An arginine on a loop, beside a strand bearing methionines and serines, marks this site on a DUF2147 domain-containing protein from Sphingomonadaceae. The binder is a nanobody, numbered sequentially along its chain. All structures and effects on binding here are computed predictions, not measurements.

Target: MMRAIAFLAVTLATPGMAADQFDLVCVSKTQTVRYRVDLAKGEACSDSCDRVWKMGEATTGELRLIDKRPDYRGDLEERSVVSRQSGEWHYDMSMSGSSSSRDGKCDPAPFSGFPAAKF

Starting nanobody: QVQLVESGGGVVQAGGSLRLSCAASGSLFFFAIMAWYRQAPGNVRRLVAAILPSGTVLNYEDSVRGRFTISRDNAENTVSLQMNSLKPEDTAIYYCNVEELPPFGSDSIQSWGQGTQVTVSS

The predicted pose of the binder on its target:
């Protein structure tokens, strides 16, 4: 009589762990910003993560973290452009055509997660 | 946080001019809006004028428009208020203000001067 064939489960290959979710610790001479990033959802927040926003484009070479929000003095826009290879970081804040910018470097870190939705 | 030092206040005749100056000691780390406020006796502190890093003026109080000019010197971290055609109604304590807007979601950081008295006599 033939021996029974083992029914060992096929090992599940997890897709490559290119981080779709990660933090970025970005440092310039004058500031440190920690971003939390979800590439699959196109969402980000910073520091305390009081607000999750829809981020800008992500390509192989660049990550664009762009947040525009109303302020009683005019729309406030913040832009971070990060090289995904080198971590070089250009930060810009603008209001009513007036802007300030900074350069620095970001390094990846484990994803801290977004706050749980209340409803 | 920066320390703010005002100067240029004093007593002047109606129709006269004064120039207020305010220097920020230390480094401005973020996008900074510089402003002058004033407080007349028995009243709340009110915005006179505010100026963006580019030199764009956000606002003038209606009663000072055309008589007062706000300006800033970014190399010196100084904001100034040229006050012309002064009236007794301009009598107040004038305060320098710097509001820094930190990155994403952080509360602004406000710094205030001690105030400088301007008295306009008739």
């Amino acid at each position: 009589m033939m021996r029974a064939i083992a029914f060992l489960a096929v090992t599940l290959a997890t897709p490559g762990m290119a981080a779709d979710q990660f933090d970025l610790v970005c440092v310039s001479k004058t500031q440190t910003v920690r971003y939390r990033v979800d590439l699959a959802k196109g969402e980000a927040c910073s520091d305390s993560c009081d607000r999750v926003w829809k981020m800008g484009e992500a390509t192989t070479g660049e990550l664009r973290l762009i947040d525009k929000r109303p302020d009683y003095r005019g729309d406030l826009e913040e832009r971070s452009v990060v090289s995904r290879q080198s971590g070089e970081w250009h930060y810009d804040m603008s209001m009513s055509g007036s802007s300030s910018s900074r350069d620095g470097k970001c390094d990846p870190a484990p994803f801290s997660g977004f706050p749980a939705a209340k409803f | 946080q920066v320390q703010l030092v005002e100067s240029g206040g004093g007593v002047v005749q109606a129709g006269g001019s004064l120039r207020l100056s305010c220097a920020a000691s230390g480094s401005l780390f973020f996008f900074a809006i510089m402003a002058w406020y004033r407080q007349a006796p028995g009243n709340v502190r009110r915005l006179v004028a505010a100026i963006l890093p580019s030199g764009t003026v956000l606002n003038y109080e209606d009663s000072v428009r055309g008589r007062f000019t706000i300006s800033r010197d970014n190399a010196e971290n100084t904001v100034s208020l040229q006050m012309n055609s002064l009236k007794p109604e301009d009598t107040a304590i004038y305060y320098c203000n710097v509001e820094e807007l930190p990155p994403f979601g952080s509360d602004s950081i406000q710094s205030w001067g001690q105030g400088t008295q301007v008295t306009v006599s008739s």

Each trial is compared with the parent sequence, the best design so far. Replacements are always in the binder.

Problem: Binder Ile33 in CDR1 rests against target Arg73 and Met95, and Leu58 in CDR2 against Arg73. Which way does binding move with isoleucine 33 to glutamine and leucine 58 to isoleucine?

Solution: Sharply downward, by prediction, with no reliable pose. A polar amide may suit this hydrophobic contact poorly, but either replacement could be responsible.

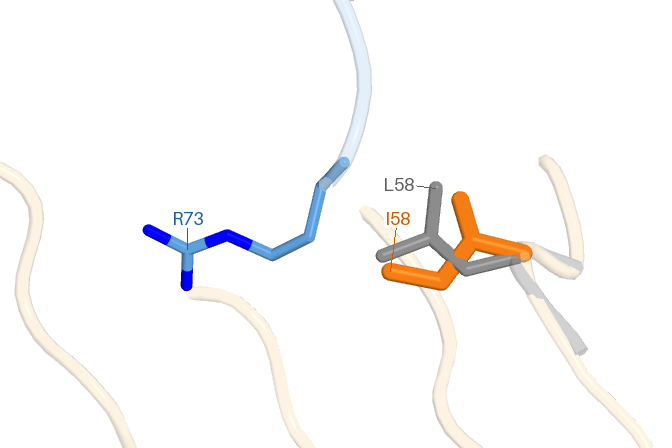
Leucine 58 to isoleucine, overlaid on the parent's pose near target Arg73, with the old side chain gray, the new orange and target residues blue. Dashes in these pictures mark polar contacts in a single prediction; the text follows the consensus of the predictions, so the two can differ.

Problem: Binder Phe31 in CDR1 lies against target Met93, Met95, Ser98 and Ser99. Does phenylalanine 31 to valine tend to improve or spoil binding?

Solution: It spoils predicted binding badly, leaving the placement uncertain. Valine probably cannot cover the surface that a flat ring does.

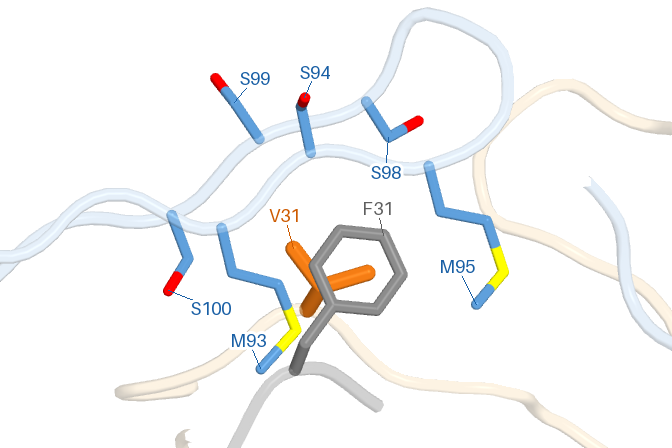
Phenylalanine 31 to valine, with target Met93, Met95 and Ser98 to Ser100.

Problem: Binder Phe29 in CDR1 grazes target Gln31, and Pro53 in CDR2 grazes Ser98 and Ser100. What follows from phenylalanine 29 to tyrosine and proline 53 to arginine?

Solution: Reduced predicted binding, without a dependable pose. Such faint contacts explain little, though proline may help shape CDR2.

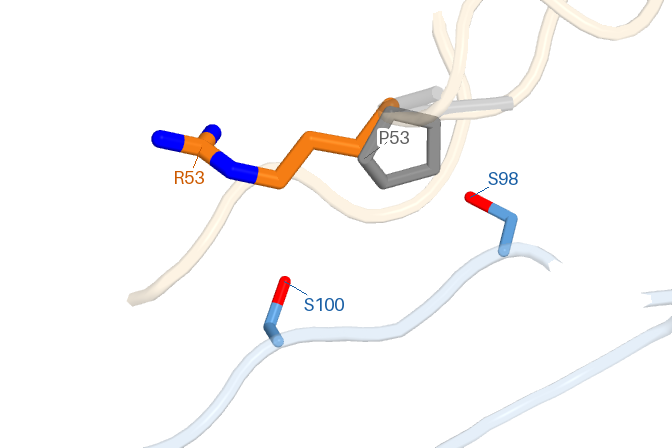
Proline 53 to arginine, overlaid on the parent's pose near target Ser98 and Ser100.

Problem: Binder Gly105 in CDR3 brushes target Ser46, Arg69 and Glu78. Would glycine 105 to aspartate, together with proline 53 to arginine beside the target's serines, compromise the hold?

Solution: Yes, severely in the model, which cannot place the binder with confidence. Aspartate might repel Glu78 or restrict the loop, but its effect is not isolated.

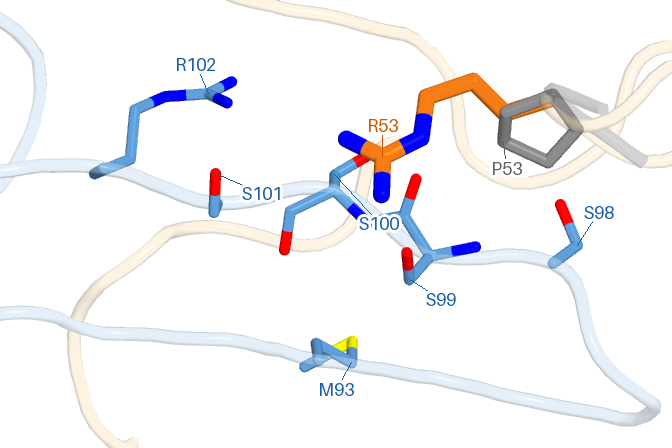
Proline 53 to arginine, overlaid on the parent's pose near target Met93 and Ser98 to Arg102.

Problem: Binder Phe30 in CDR1 skims target Thr30, Gln31 and Arg102, while Pro103 in CDR3 sits against Val33 and Tyr91. Where does binding go with phenylalanine 30 to glutamine and proline 103 to methionine?

Solution: Far downward in the prediction, and no pose is trustworthy. Losing either the aromatic ring or the rigid proline could be the cause.

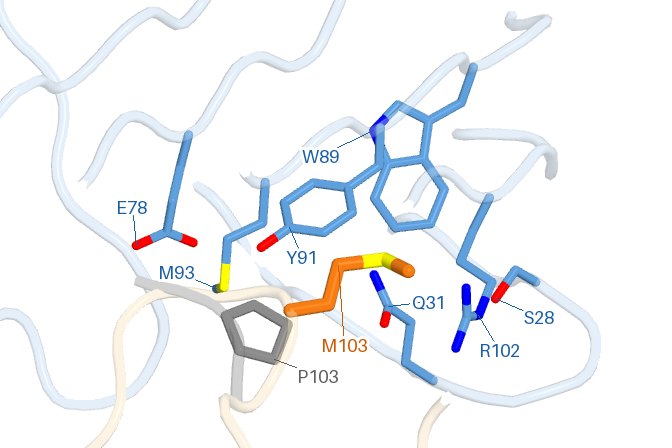
Proline 103 to methionine, overlaid on the parent's pose near target Gln31, Tyr91 and Met93.

Problem: Binder Ser54 in CDR2 nestles against target Ser98, hydrogen bonding through both backbone and side chain. Does serine 54 to arginine help or harm binding?

Solution: It harms predicted binding, and the pose becomes unreliable. A long, charged side chain may fit this close polar contact poorly.

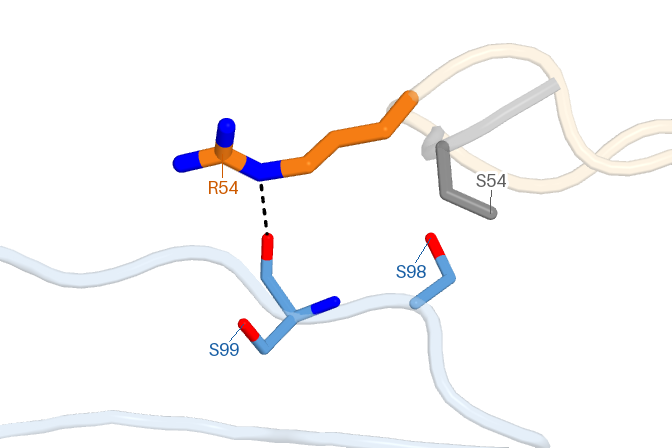
Serine 54 to arginine, with target Ser98 and Ser99.

Problem: Binder Phe29 lightly meets target Gln31, and Phe31 covers Met93, Met95, Ser98 and Ser99. What is the consequence of phenylalanine 29 to glutamine and phenylalanine 31 to tyrosine?

Solution: Greatly reduced predicted binding, with no settled pose. Tyrosine's hydroxyl may lack room by the methionines, although position 29 could also contribute.

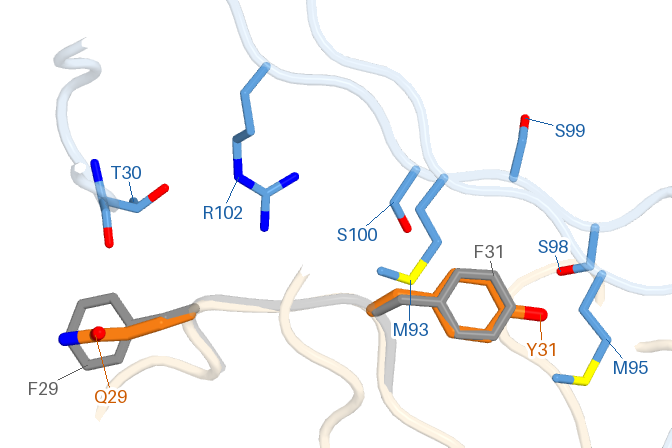
Phenylalanine 31 to tyrosine and phenylalanine 29 to glutamine, overlaid on the parent's pose near target Thr30, Met93, Met95 and Arg102.

Problem: Binder Leu28 in CDR1 makes no steady contact, and Phe30 skims target Thr30, Gln31 and Arg102. Would leucine 28 to arginine and phenylalanine 30 to aspartate loosen the hold?

Solution: Yes, the predicted loss is large and the placement doubtful. The old contacts hardly explain this; two new charges may disturb a hydrophobic loop.

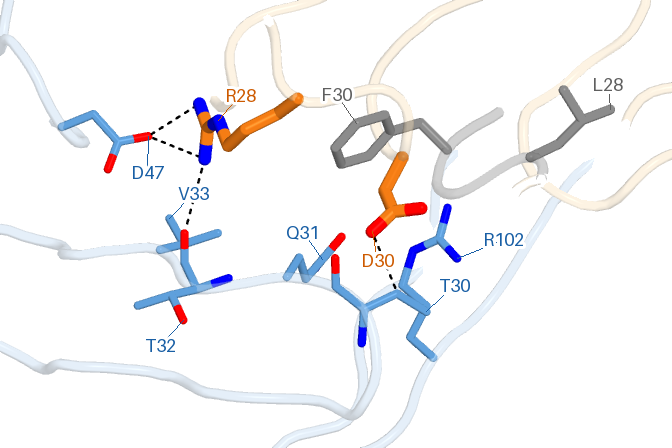
Phenylalanine 30 to aspartate and leucine 28 to arginine, with target Thr30 to Val33, Asp47 and Arg102.

Problem: Binder Pro102 in CDR3 just reaches target Glu78 and Met93. Which way does binding move with proline 102 to serine?

Solution: Upward, by prediction, and Ser102 enters the parent sequence. It only grazes Met93, so contacts do not explain the gain. A freer backbone may help CDR3 settle.

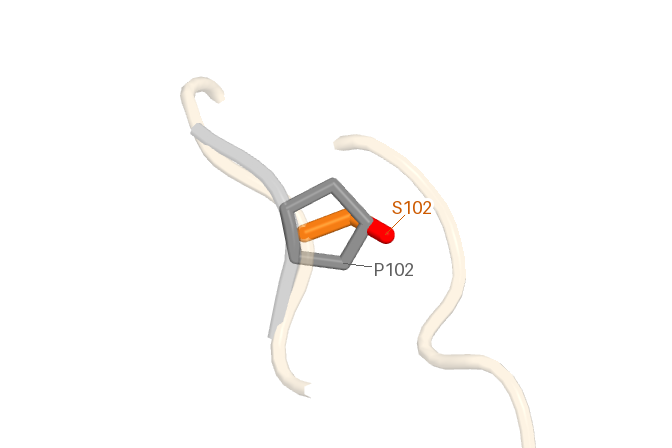
Proline 102 to serine, with no target residue close enough to draw.

Problem: Binder Leu58 touches target Arg73. Phe104 in CDR3 lies against Val33, Tyr35, Ser46 and Tyr91, and its backbone hydrogen bonds to Ser46 and Glu78. Do leucine 58 to phenylalanine and phenylalanine 104 to glycine improve or spoil binding?

Solution: They improve predicted binding, and both are carried forward. Phe58 lies against Arg73, Gly104 keeps the backbone bonds, and binder Phe30 now presses on target Gln31. An aromatic face may suit arginine's flat charged group, and position 104 seems to manage with backbone alone. Neither replacement can take sole credit.

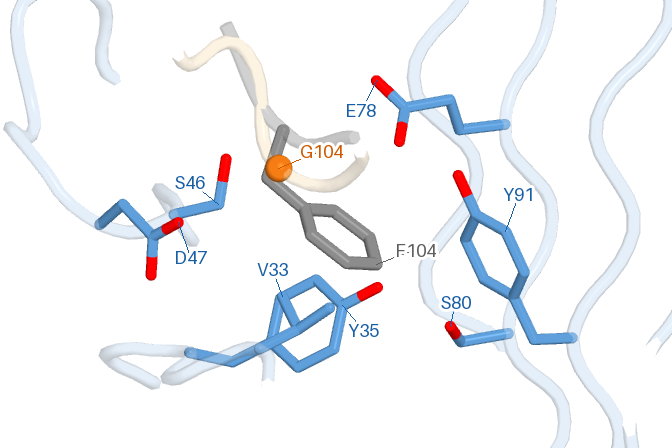
Phenylalanine 104 to glycine, with target Val33, Tyr35, Ser46, Glu78 and Tyr91.

Problem: Binder Phe31 now rests on target Met93, Ser98 and Ser99. What does phenylalanine 31 to isoleucine do to binding?

Solution: Predicted binding falls steeply, with no credible pose. As with valine, a branched hydrophobic side chain seems a poor substitute for the ring.

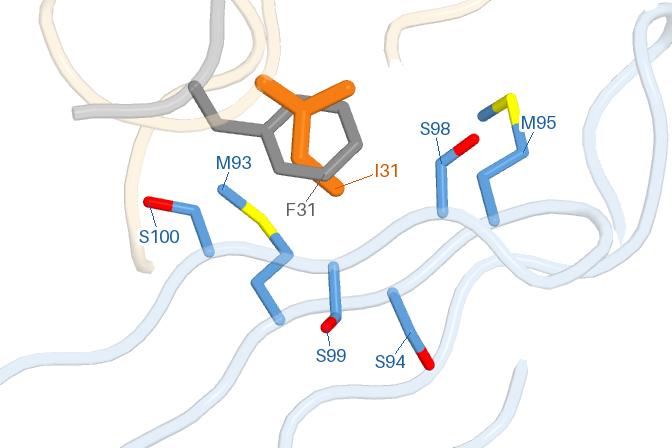
Phenylalanine 31 to isoleucine, with target Met93, Met95 and Ser98 to Ser100.

Problem: Binder Leu52 in CDR2 contacts target Met95 and Ser98, while Pro103 meets Gln31, Val33 and Tyr91. Would leucine 52 to methionine and proline 103 to leucine compromise the hold?

Solution: Yes, heavily in the model, and the pose is uncertain. Both variants lacking Pro103 fare badly, suggesting its compact ring matters, but each carries another replacement.

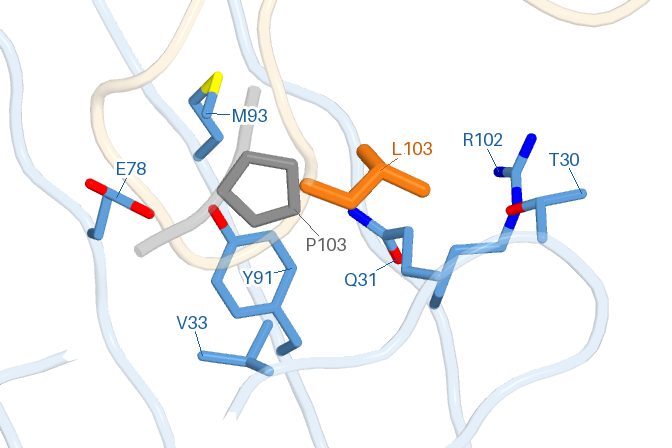
Proline 103 to leucine, overlaid on the parent's pose near target Gln31, Val33 and Tyr91.

Problem: Binder Ile33 leans on target Arg73. Where does binding go with isoleucine 33 to glutamate?

Solution: Far downward, by prediction, without a reliable pose. Opposite charges might seem a match, but binder Glu99 already forms a salt bridge with Arg73. Position 33 probably needs nonpolar contact, which also fits the glutamine result.

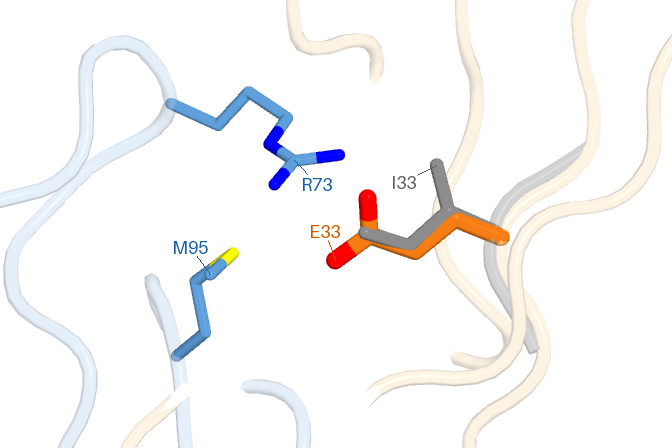
Isoleucine 33 to glutamate, overlaid on the parent's pose near target Arg73 and Met95.

Problem: Binder Leu52 touches target Met95 and Ser98, and Ser54 hydrogen bonds to Ser98. Do leucine 52 to phenylalanine and serine 54 to glutamine help or harm binding?

Solution: They help predicted binding, and both join the parent sequence. Phe52 spans Arg73, Met95 and Ser96. Gln54 keeps its backbone bond to Ser98 and trades the side-chain bond for one to Ser99's backbone, while binder Thr56 gains a bond to Ser96's backbone. The wider ring and neutral amide may fit this edge more fully, though their shares are unknown.

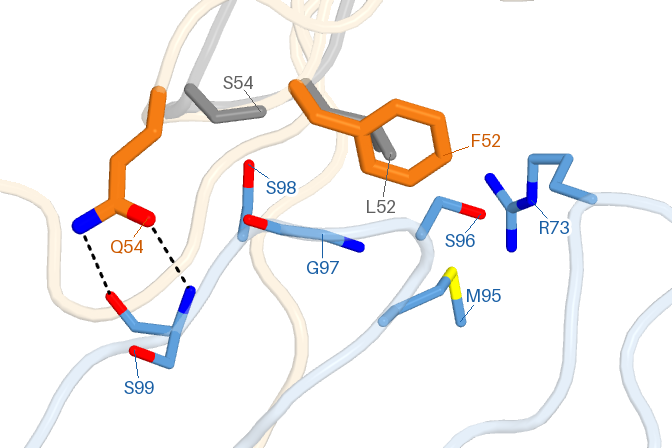
Leucine 52 to phenylalanine and serine 54 to glutamine, with target Arg73 and Met95 to Ser99.

Problem: Binder Phe29 now brushes target Arg102, and binder Ser102 brushes Glu78 and Met93. What follows from phenylalanine 29 to threonine and serine 102 to proline?

Solution: Essentially unaltered predicted binding, so the parent sequence stays. Thr29's backbone bonds to Arg102, Pro102 grazes Met93, and binder Leu101 gains contact with target Leu76. Binder Phe30 loses Tyr91, Met93 and its backbone bond to Ser100. Gains and losses may cancel.

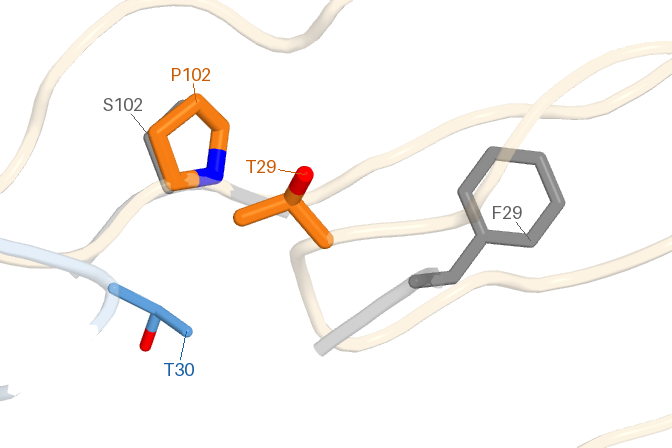
Phenylalanine 29 to threonine and serine 102 to proline, with target Thr30.

The best design carries Phe52, Gln54, Phe58, Ser102 and Gly104. It is predicted to bind far better than the start, with a confidently modelled interface.

Final nanobody: QVQLVESGGGVVQAGGSLRLSCAASGSLFFFAIMAWYRQAPGNVRRLVAAIFPQGTVFNYEDSVRGRFTISRDNAENTVSLQMNSLKPEDTAIYYCNVEELSPGGSDSIQSWGQGTQVTVSS

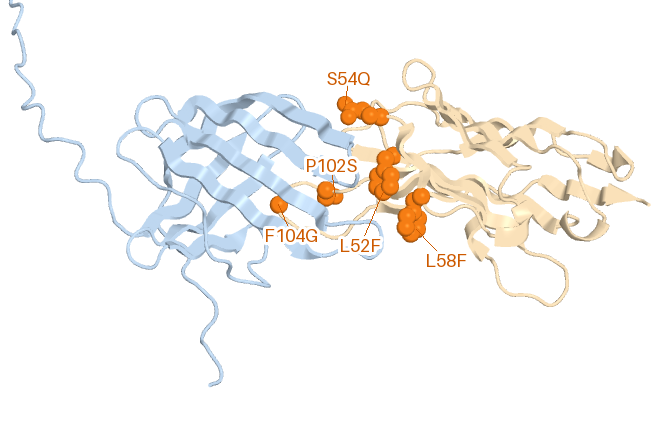
The final complex, with the target pale blue, the binder pale orange and side chains that differ from the start as orange spheres.

The predictions favor aromatic cover over the target's strand from Tyr91 to Arg102, supplied by binder Phe30 and Phe31, with Leu101 also against Met93. Around target Arg73, they favor nonpolar Ile33, aromatic Phe52 and Phe58, and a salt bridge from Glu99.

Along target Ser96 to Ser99, the preferred design uses neutral hydrogen bonders, Gln54 and Thr56, beside Pro53. Its CDR3 residues near the tip are compact: Ser102, Pro103 against target Gln31 and Tyr91, Gly104 bonding through its backbone to Ser46 and Glu78, and Ser106 bonding to Asp47.

The clearest things to avoid, by prediction, are valine or isoleucine at binder position 31, glutamate at 33 and arginine at 54. Replacing Phe30, Pro53 or Pro103 also looks risky, though that evidence comes only from paired replacements.